# Editing a minibinder against a TerB family protein

The target was a TerB family tellurite resistance protein from Sphingobacteriales bacterium UPWRP_1, possibly a single domain of it.

Target sequence: MKLIEEHHINSAIATANNLSEEEIDGFVSRFKEAQPILFVYLLAVCEDELDDEEIESLFFTGVIIWYATQLAGANVPAVTSETLEEVDAQNAELLSKLSPDDEEEEIIFDFESLVHNHAQPNLLEFALVSSFDDEALDHDSAGLFFMSLKTFIECLDKQGGANAA

Starting binder, 84 residues: MRSRRRRRFRKLLRPLLRTLKAFEKKYGRKFLRRVIRAIEEFKHASSIEIIAELRNYRSTKGGDPEEEDALIMVLIIKVVFRAA

This is the structural model for those sequences.
Amino acid sequence: MKLIEEHHINSAIATANNLSEEEIDGFVSRFKEAQPILFVYLLAVCEDELDDEEIESLFFTGVIIWYATQLAGANVPAVTSETLEEVDAQNAELLSKLSPDDEEEEIIFDFESLVHNHAQPNLLEFALVSSFDDEALDHDSAGLFFMSLKTFIECLDKQGGANAA
Amino acid sequence: MRSRRRRRFRKLLRPLLRTLKAFEKKYGRKFLRRVIRAIEEFKHASSIEIIAELRNYRSTKGGDPEEEDALIMVLIIKVVFRAA
């Protein structure tokens, strides 16, 4: 997928914040129709680990990321089950290698290294800020929040790059 | 985002979250994989065609309740948030 720039993300945030209540239903419906597998993924991936409000925040952040890809003209096809399973497995393995007893500052530093070296650093930076600026999220919840968004972004990136090769 | 718009997002999502939570509690985390594969299998099907498949499945396949509930989830996903 082409590099998503910071101004695409800023425009997506502004659009989401200016929707009327009537427009919100249509906005969510557009995401669901474009990315039905990622839609259900965001709602269910951390169902045992995040509370409903945290899942709703995860979903909202994911919709903004998706809309930023639309504003950039990336035209990402619907993510397949195969793509999601592959990316999810890769990130589950990565997460298992991180120390479970690390302090929050060490975990944030490790995640910042992942952002810096990523093919979509602007999207991952937005995910990192969204995960760790929310003081309602505890240490473990913020890490799971971020890794779920990382999987979401990487699914879009992989599926949106299939035609570029 | 204004607090009213955040509340609208939450109201839209709450029934779906409760339904997914109920099914995942019943079948475990593997249920998400079953739903995802059903979404892909039925990506071109209309809601009417999915209803017909549910009726046919119950009469011919011996009624695997997890597969039926996954297909019910696909139907719910296809019909929610449809504009009036």

All structures here were modelled, and their effects on binding were predicted rather than measured.

## Trial 1

The predicted interaction between the target and the M1N + F9Y + L13E + E24Y variant suffered badly. The variant could not be placed reliably, leaving only the old contacts as clues. In the binder's first helix, F9 had rested against target I24, V28 and F60, and L13 against target L43, E56 and F59. A glutamate at 13 would bring negative charge to a greasy patch already bordered by an acid, a plausible problem, though any of the edits could have contributed.

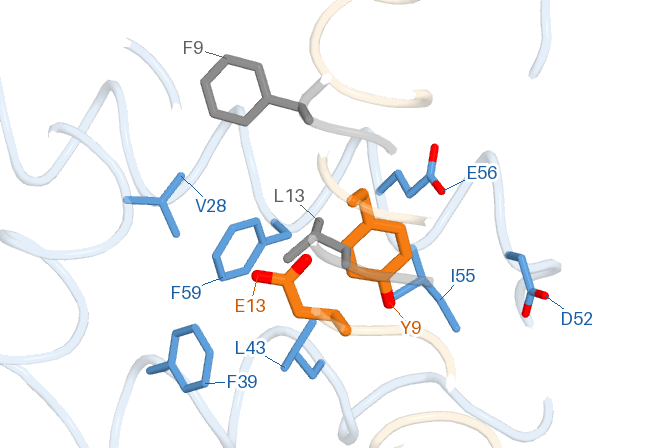
F9Y and L13E near target V28, L43, E56 and F59, with old side chains in gray, new ones in orange and target residues in blue. The close-ups each come from a single predicted structure, whose polar contacts are dashed; the text counts only contacts that most of the models share.

## Trial 2

After L12F, the binder showed about the same predicted affinity as the running best. Leucine had touched target D25, whereas the phenylalanine leaned on V28. Binder R2 and R10 gained salt bridges to target D134 and E53, while binder R5 lost its hydrogen bond to the backbone of target N17. These changes may have cancelled out, and the edit was not kept.

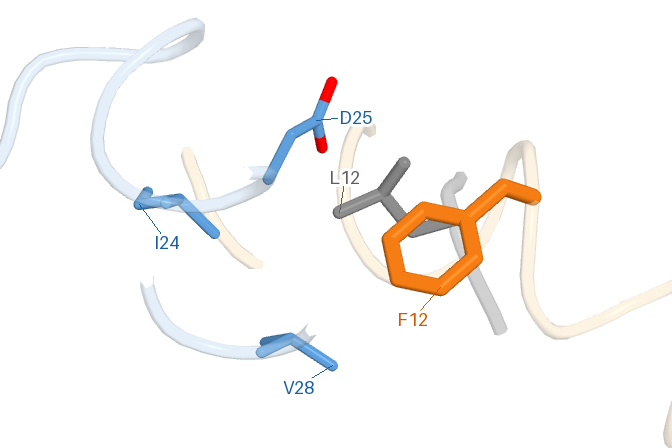
L12F beside target I24, D25 and V28.

## Trial 3

Introducing F81H brought a steep decline in predicted binding. Binder F81, in the fourth helix, had lain against target V28, S29 and F39, and the histidine variant had no dependable bound structure. Since this edit came alone, the loss can be assigned to it. Histidine is smaller and more polar, so this patch probably needs a large hydrophobic side chain.

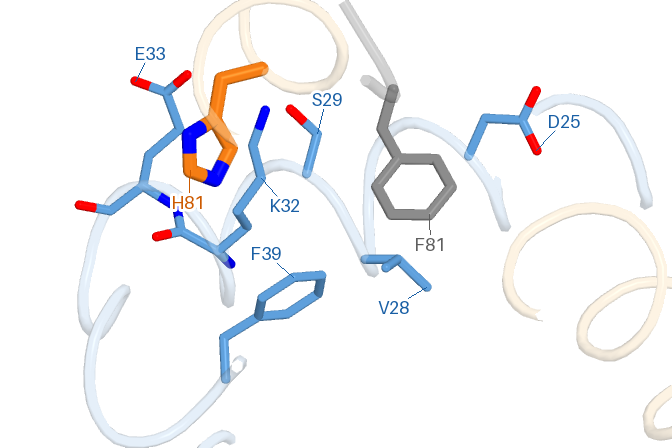
F81H, overlaid on the earlier design's pose, near target V28, S29, K32 and F39.

## Trial 4

Introduced into the running best, F9Y + K21R + R37F produced a large predicted loss in binding. No trustworthy complex emerged. Binder K21 had contacted target E47, and binder R37 had only grazed target E85. Tyrosine at 9 would add a hydroxyl among the hydrophobic target residues I24, V28 and F60, which may be costly, but it was not tested alone.

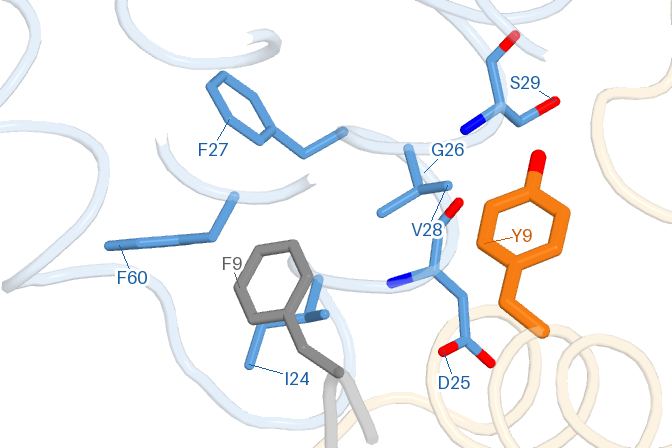
F9Y, overlaid on the earlier design's pose, near target I24, V28 and F60.

## Trial 5

The modelled interaction between the target and the R10Y + L32D + R37D + E40I variant weakened sharply. Its placement was uncertain, but there were several suspects. Binder R10 had formed a salt bridge with target E56, and binder E40 had hydrogen-bonded to target S81. Neither replacement could do the same job. L32D also put a charge where leucine had met target V40 and A44.

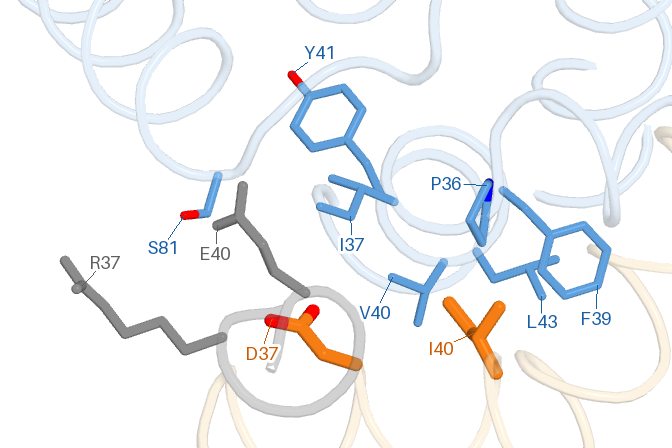
E40I and R37D, overlaid on the earlier design's pose, near target I37, Y41 and S81.

## Trial 6

After R4N + E24K + I77A + F81G, the binder showed lower predicted affinity than the running best. The model settled on no reliable arrangement. Lysine at binder position 24 should in principle suit the nearby target E47. However, I77A and F81G stripped hydrophobic bulk from the fourth helix, which had covered target V28, F39 and V40, and that may have outweighed any benefit.

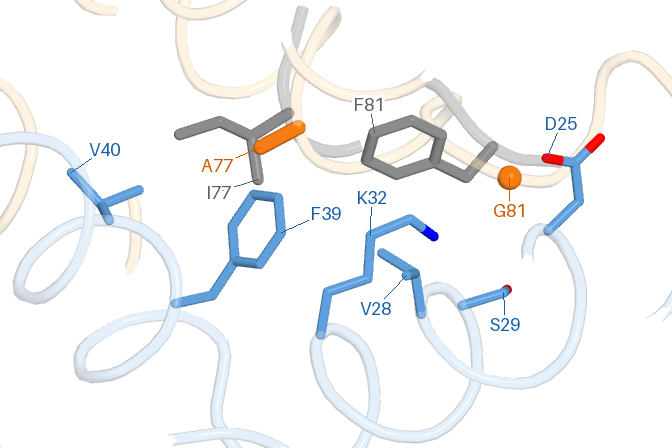
F81G and I77A near target V28, K32, F39 and V40.

## Trial 7

Introducing F9I + L12T + R29Y led to a severe drop in predicted binding. Where the variant would sit was unclear. The edits removed the binder's aromatic ring at 9, made its neighbour at 12 more polar, and took away the charge that had paired R29 with target D48 and E49. Their effects could not be separated.

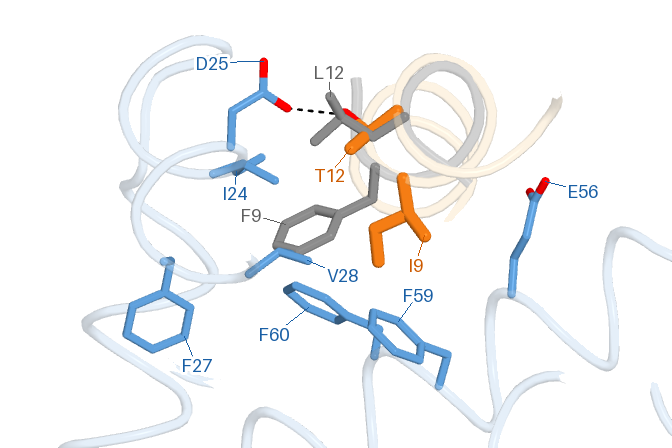
F9I and L12T near target I24, D25, V28 and F60.

## Trial 8

Introduced into the running best, L13I + I39T + A83R produced a predicted gain in binding. Binder I13 kept leucine's partners, target L43, E56 and F59. Binder T39 held on to target P36 but let go of I37 and V40, and binder R83 had no consistent partner. Elsewhere, binder L12, V35 and I36 picked up target V28, V40 and L84, respectively, though binder I77 lost V40. A subtle reseating may explain the gain, which no single edit can claim. This variant became the running best.

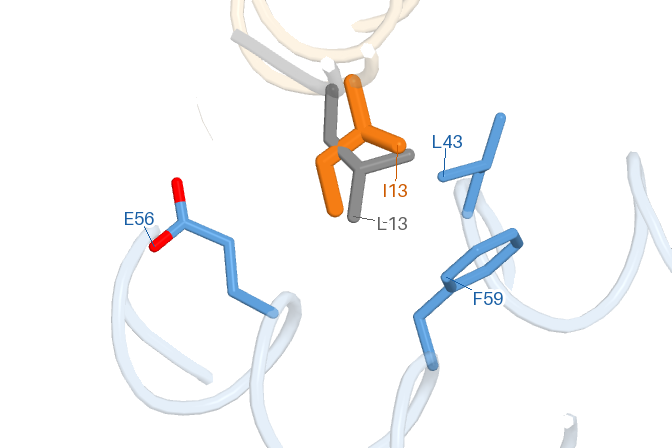
L13I beside target L43, E56 and F59.

## Trial 9

The predicted interaction between the target and the F9Y + R29Y + I36V + F81Q variant deteriorated greatly. No convincing bound structure was found. Both binder phenylalanines, which had shared target V28, became more polar, and the salt bridge from binder R29 to target E49 was no longer possible. Glutamine at 81 fitted the concern raised by histidine, although here it had company.

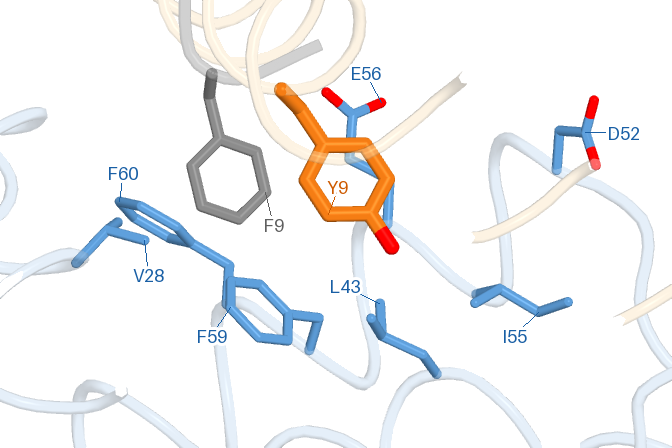
F9Y near target V28, E56, F59 and F60.

## Trial 10

After R8F + F9T + R14V, the binder's predicted affinity fell far below that of the running best. Its position on the target could not be pinned down. Binder R8 and R14 had formed salt bridges with target D25 and E56, and F9 had covered the hydrophobic patch between them. The first helix thus probably lost charge pairing and close packing together.

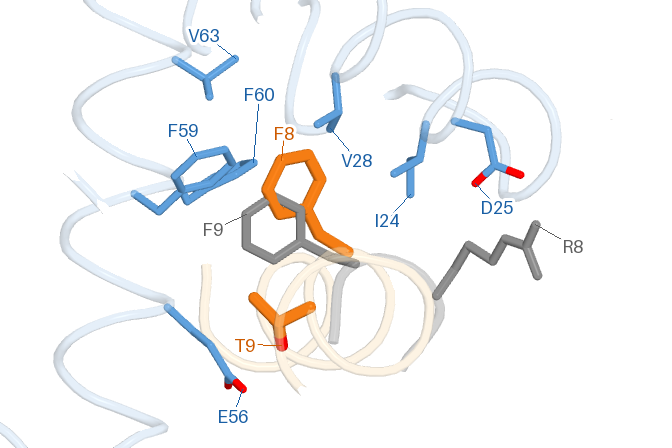
R8F and F9T, overlaid on the earlier design's pose, near target I24, D25, V28 and F60.

## Trial 11

Introducing R5L gave an improvement in predicted binding. In the binder's N-terminal loop, arginine had hydrogen-bonded to the backbone of target N17 and touched L19 and I24. Leucine kept only nonpolar contact with N17 and I24, and the distant salt bridge between binder R37 and target E85 disappeared. These contacts did not explain the gain, though leucine may be easier to bury than a charged group. The edit was carried forward.

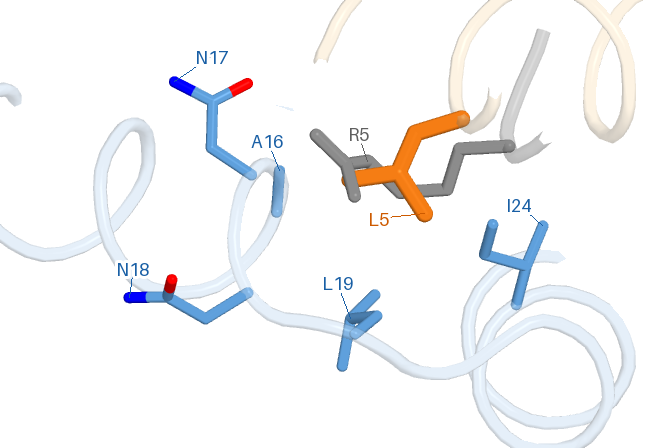
R5L beside target N17, L19 and I24.

## Trial 12

Introduced into the running best, L16M + R29L + L32F produced a heavy loss in computed binding. Binder M16 still reached target F39 but no longer L43. Binder L29 stayed near target D48 without arginine's salt bridges to D48 and E49, and F32 merely kept leucine's contact with target A44. Binder R8 also lost its bridge to target D25. Weaker charge pairing with this acidic surface was a likely contributor.

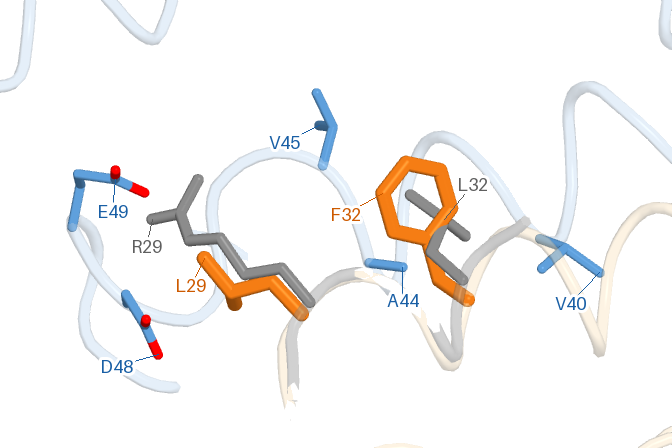
R29L and L32F near target A44, D48 and E49.

## Trial 13

The predicted interaction between the target and the L12F + K21H + L32F + I77F variant suffered. Binder F77 gave up target K32 and reached V40 and L43, while binder L16 lost both F39 and L43, suggesting that the larger ring crowded it out. Binder H21 hydrogen-bonded to target E47 but lacked lysine's salt bridge to D52. The bridge from binder R8 to target D25 went too, so the added bulk came with several costs.

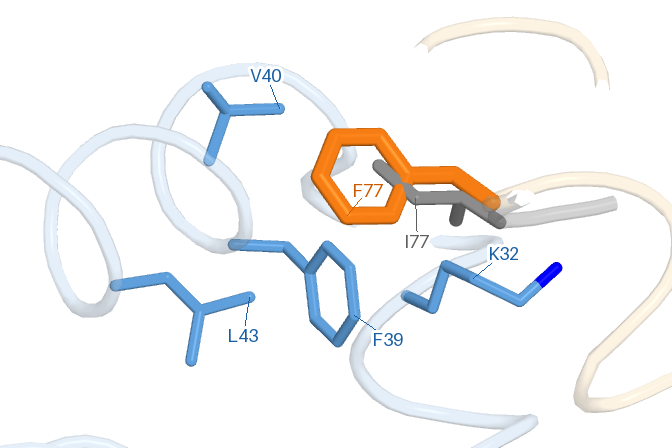
I77F beside target K32, F39, V40 and L43.

## Trial 14

After R7P + E24F + I51K + I77V, the binder showed a predicted gain in affinity over the running best. Binder E24 had sat close to the like charges of target E47 and D48. Phenylalanine removed that repulsion and lay against A44 and E47. Binder V77 retained target K32 and F39, while P7 and K51 had no regular partners.

The binder's N-terminal loop also rearranged: the backbones of R2 and R4 hydrogen-bonded to target N17, and L5 moved from target I24 to E56 and F60. Either the charge relief or the loop shift could have helped. All four edits were kept.

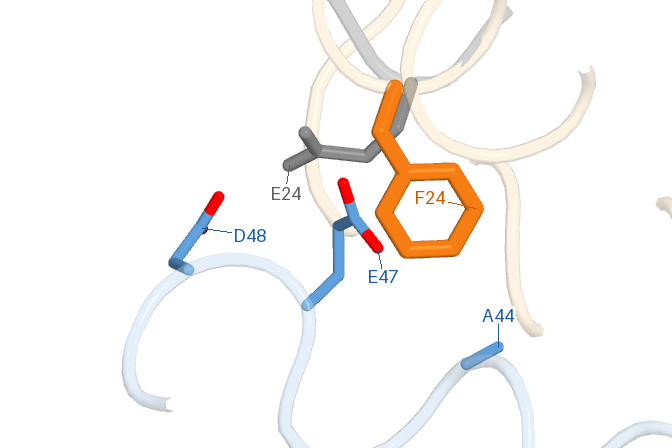
E24F beside target A44, E47 and D48.

## Trial 15

Introducing L5T + R8I + R10Y caused a large decline in predicted binding. Binder T5 only brushed target S57 and F60. Binder I8 and Y10 kept their neighbours but could not form the arginines' salt bridges to target D25 and E56. The loop's hydrogen bonds to target N17 vanished as well. Merely touching these acids, it seemed, was a poor substitute for pairing with them.

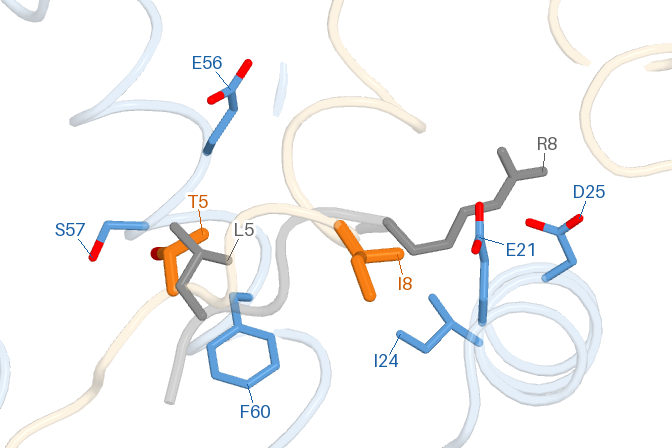
R8I and L5T near target I24, D25, E56 and F60.

## Trial 16

Introduced into the running best, R6H + R14Q + F24N + V77A produced a major loss in predicted binding. Binder H6 lacked arginine's hydrogen bonds to the backbone of target N17 and L19, and Q14 reduced a salt bridge with target E56 to a hydrogen bond. Binder N24 bonded to target D48 but left A44, while A77 scarcely reached target K32 and F39. Each side chain had shrunk, and the losses probably added up.

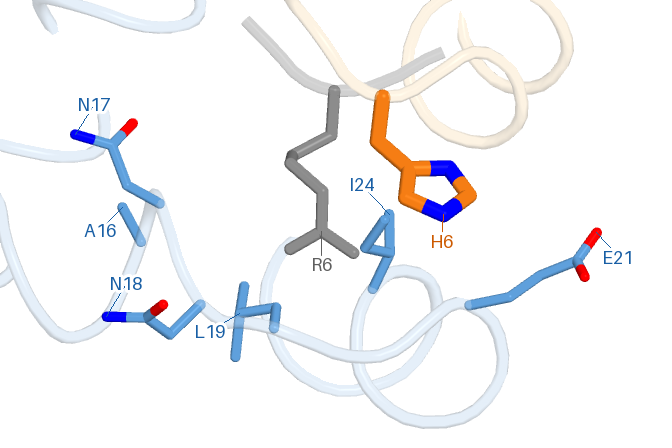
R6H near target N17, L19, E21 and I24.

## Trial 17

The modelled interaction between the target and the L5V + F9H + L12F + I13V variant was much poorer. Binder F9 had spanned target I24, V28, F59, F60 and V63, but histidine touched only F60. Binder F12 spread over much of that patch, apparently without making up for it. Binder V13 kept its partners, whereas V5 shifted to target F60 and I64 and the loop lost hydrogen bonds to target N17.

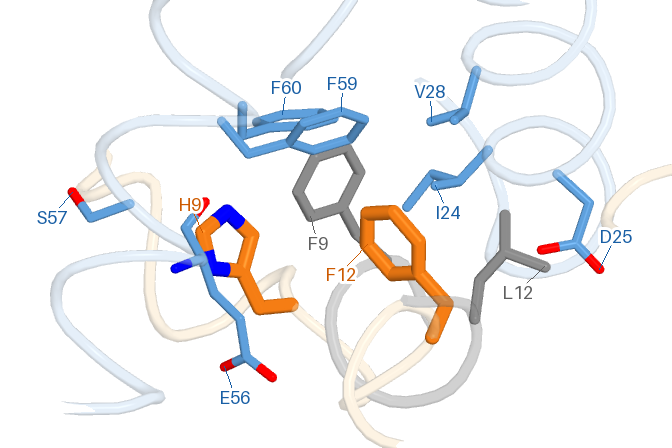
F9H and L12F near target I24, V28, F59 and F60.

## Trial 18

After S3A + L17Q + E40I + V77E, the binder showed a large loss in predicted affinity relative to the running best. Binder Q17 hydrogen-bonded to target D52 but abandoned leucine's contact with L43. Binder I40 lost the hydrogen bonds to target S81, and neighbouring I36 slipped off S81 and L84. Binder E77 set a charge against target F39, albeit near K32. The new bonds, and A3's added contact with target I13, were seemingly too little to compensate.

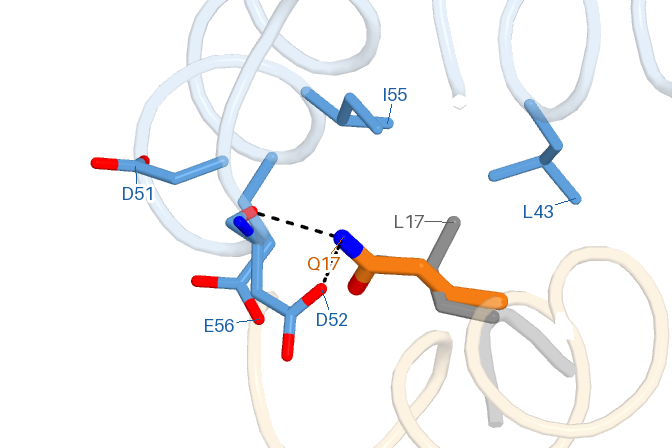
L17Q near target L43, D52, I55 and E56.

## The final design

The best design came from trial 14 and carried R5L + R7P + L13I + E24F + I39T + I51K + I77V + A83R. It was predicted to bind far better than the starting binder, with a confidently modelled interface.

Final sequence: MRSRLRPRFRKLIRPLLRTLKAFFKKYGRKFLRRVIRATEEFKHASSIEIKAELRNYRSTKGGDPEEEDALIMVLIVKVVFRRA

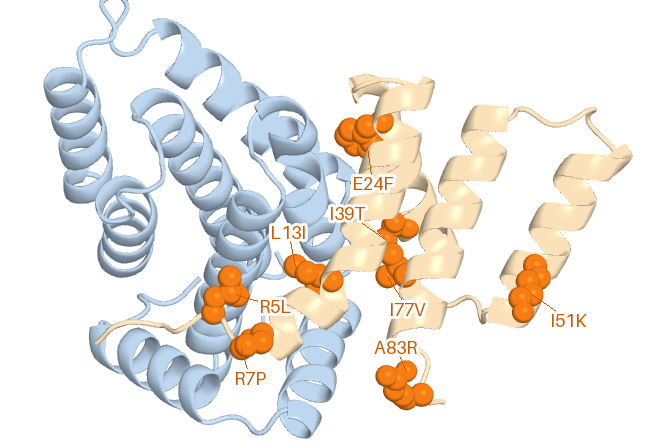
The whole final complex, with the target in pale blue, the binder in pale orange and side chains that differ from the start as orange spheres.

## What this target wants

The predictions favor a hydrophobic core ringed by positive charges. On the binder's first helix, that means F9 against target I24, V28, F59 and F60, with aliphatic residues at 13, 16, 17 and 20 around target L43. On the fourth helix, it means phenylalanine at 81 and a modest valine or isoleucine at 77, both against target F39. The evidence for F81 is the most direct, while every replacement of F9 fared poorly but came with other edits.

Around the rim, the models favor binder R8 for target D25, R10 and R14 for E56, K21 for D52, and R29 for E49. Binder E40 supplies hydrogen bonds to target S81, beside hydrophobic I36. The N-terminal loop did best with leucine at 5 and with R6 bonding to the target backbone, and the best design had phenylalanine at 24 instead of an acid facing target E47 and D48.

The predictions argue against polar or charged groups in the core, against neutralizing the salt-bridging residues, and against adding bulk for its own sake. Most of these lessons came from combined edits, so they are firmer as a pattern than at any one position.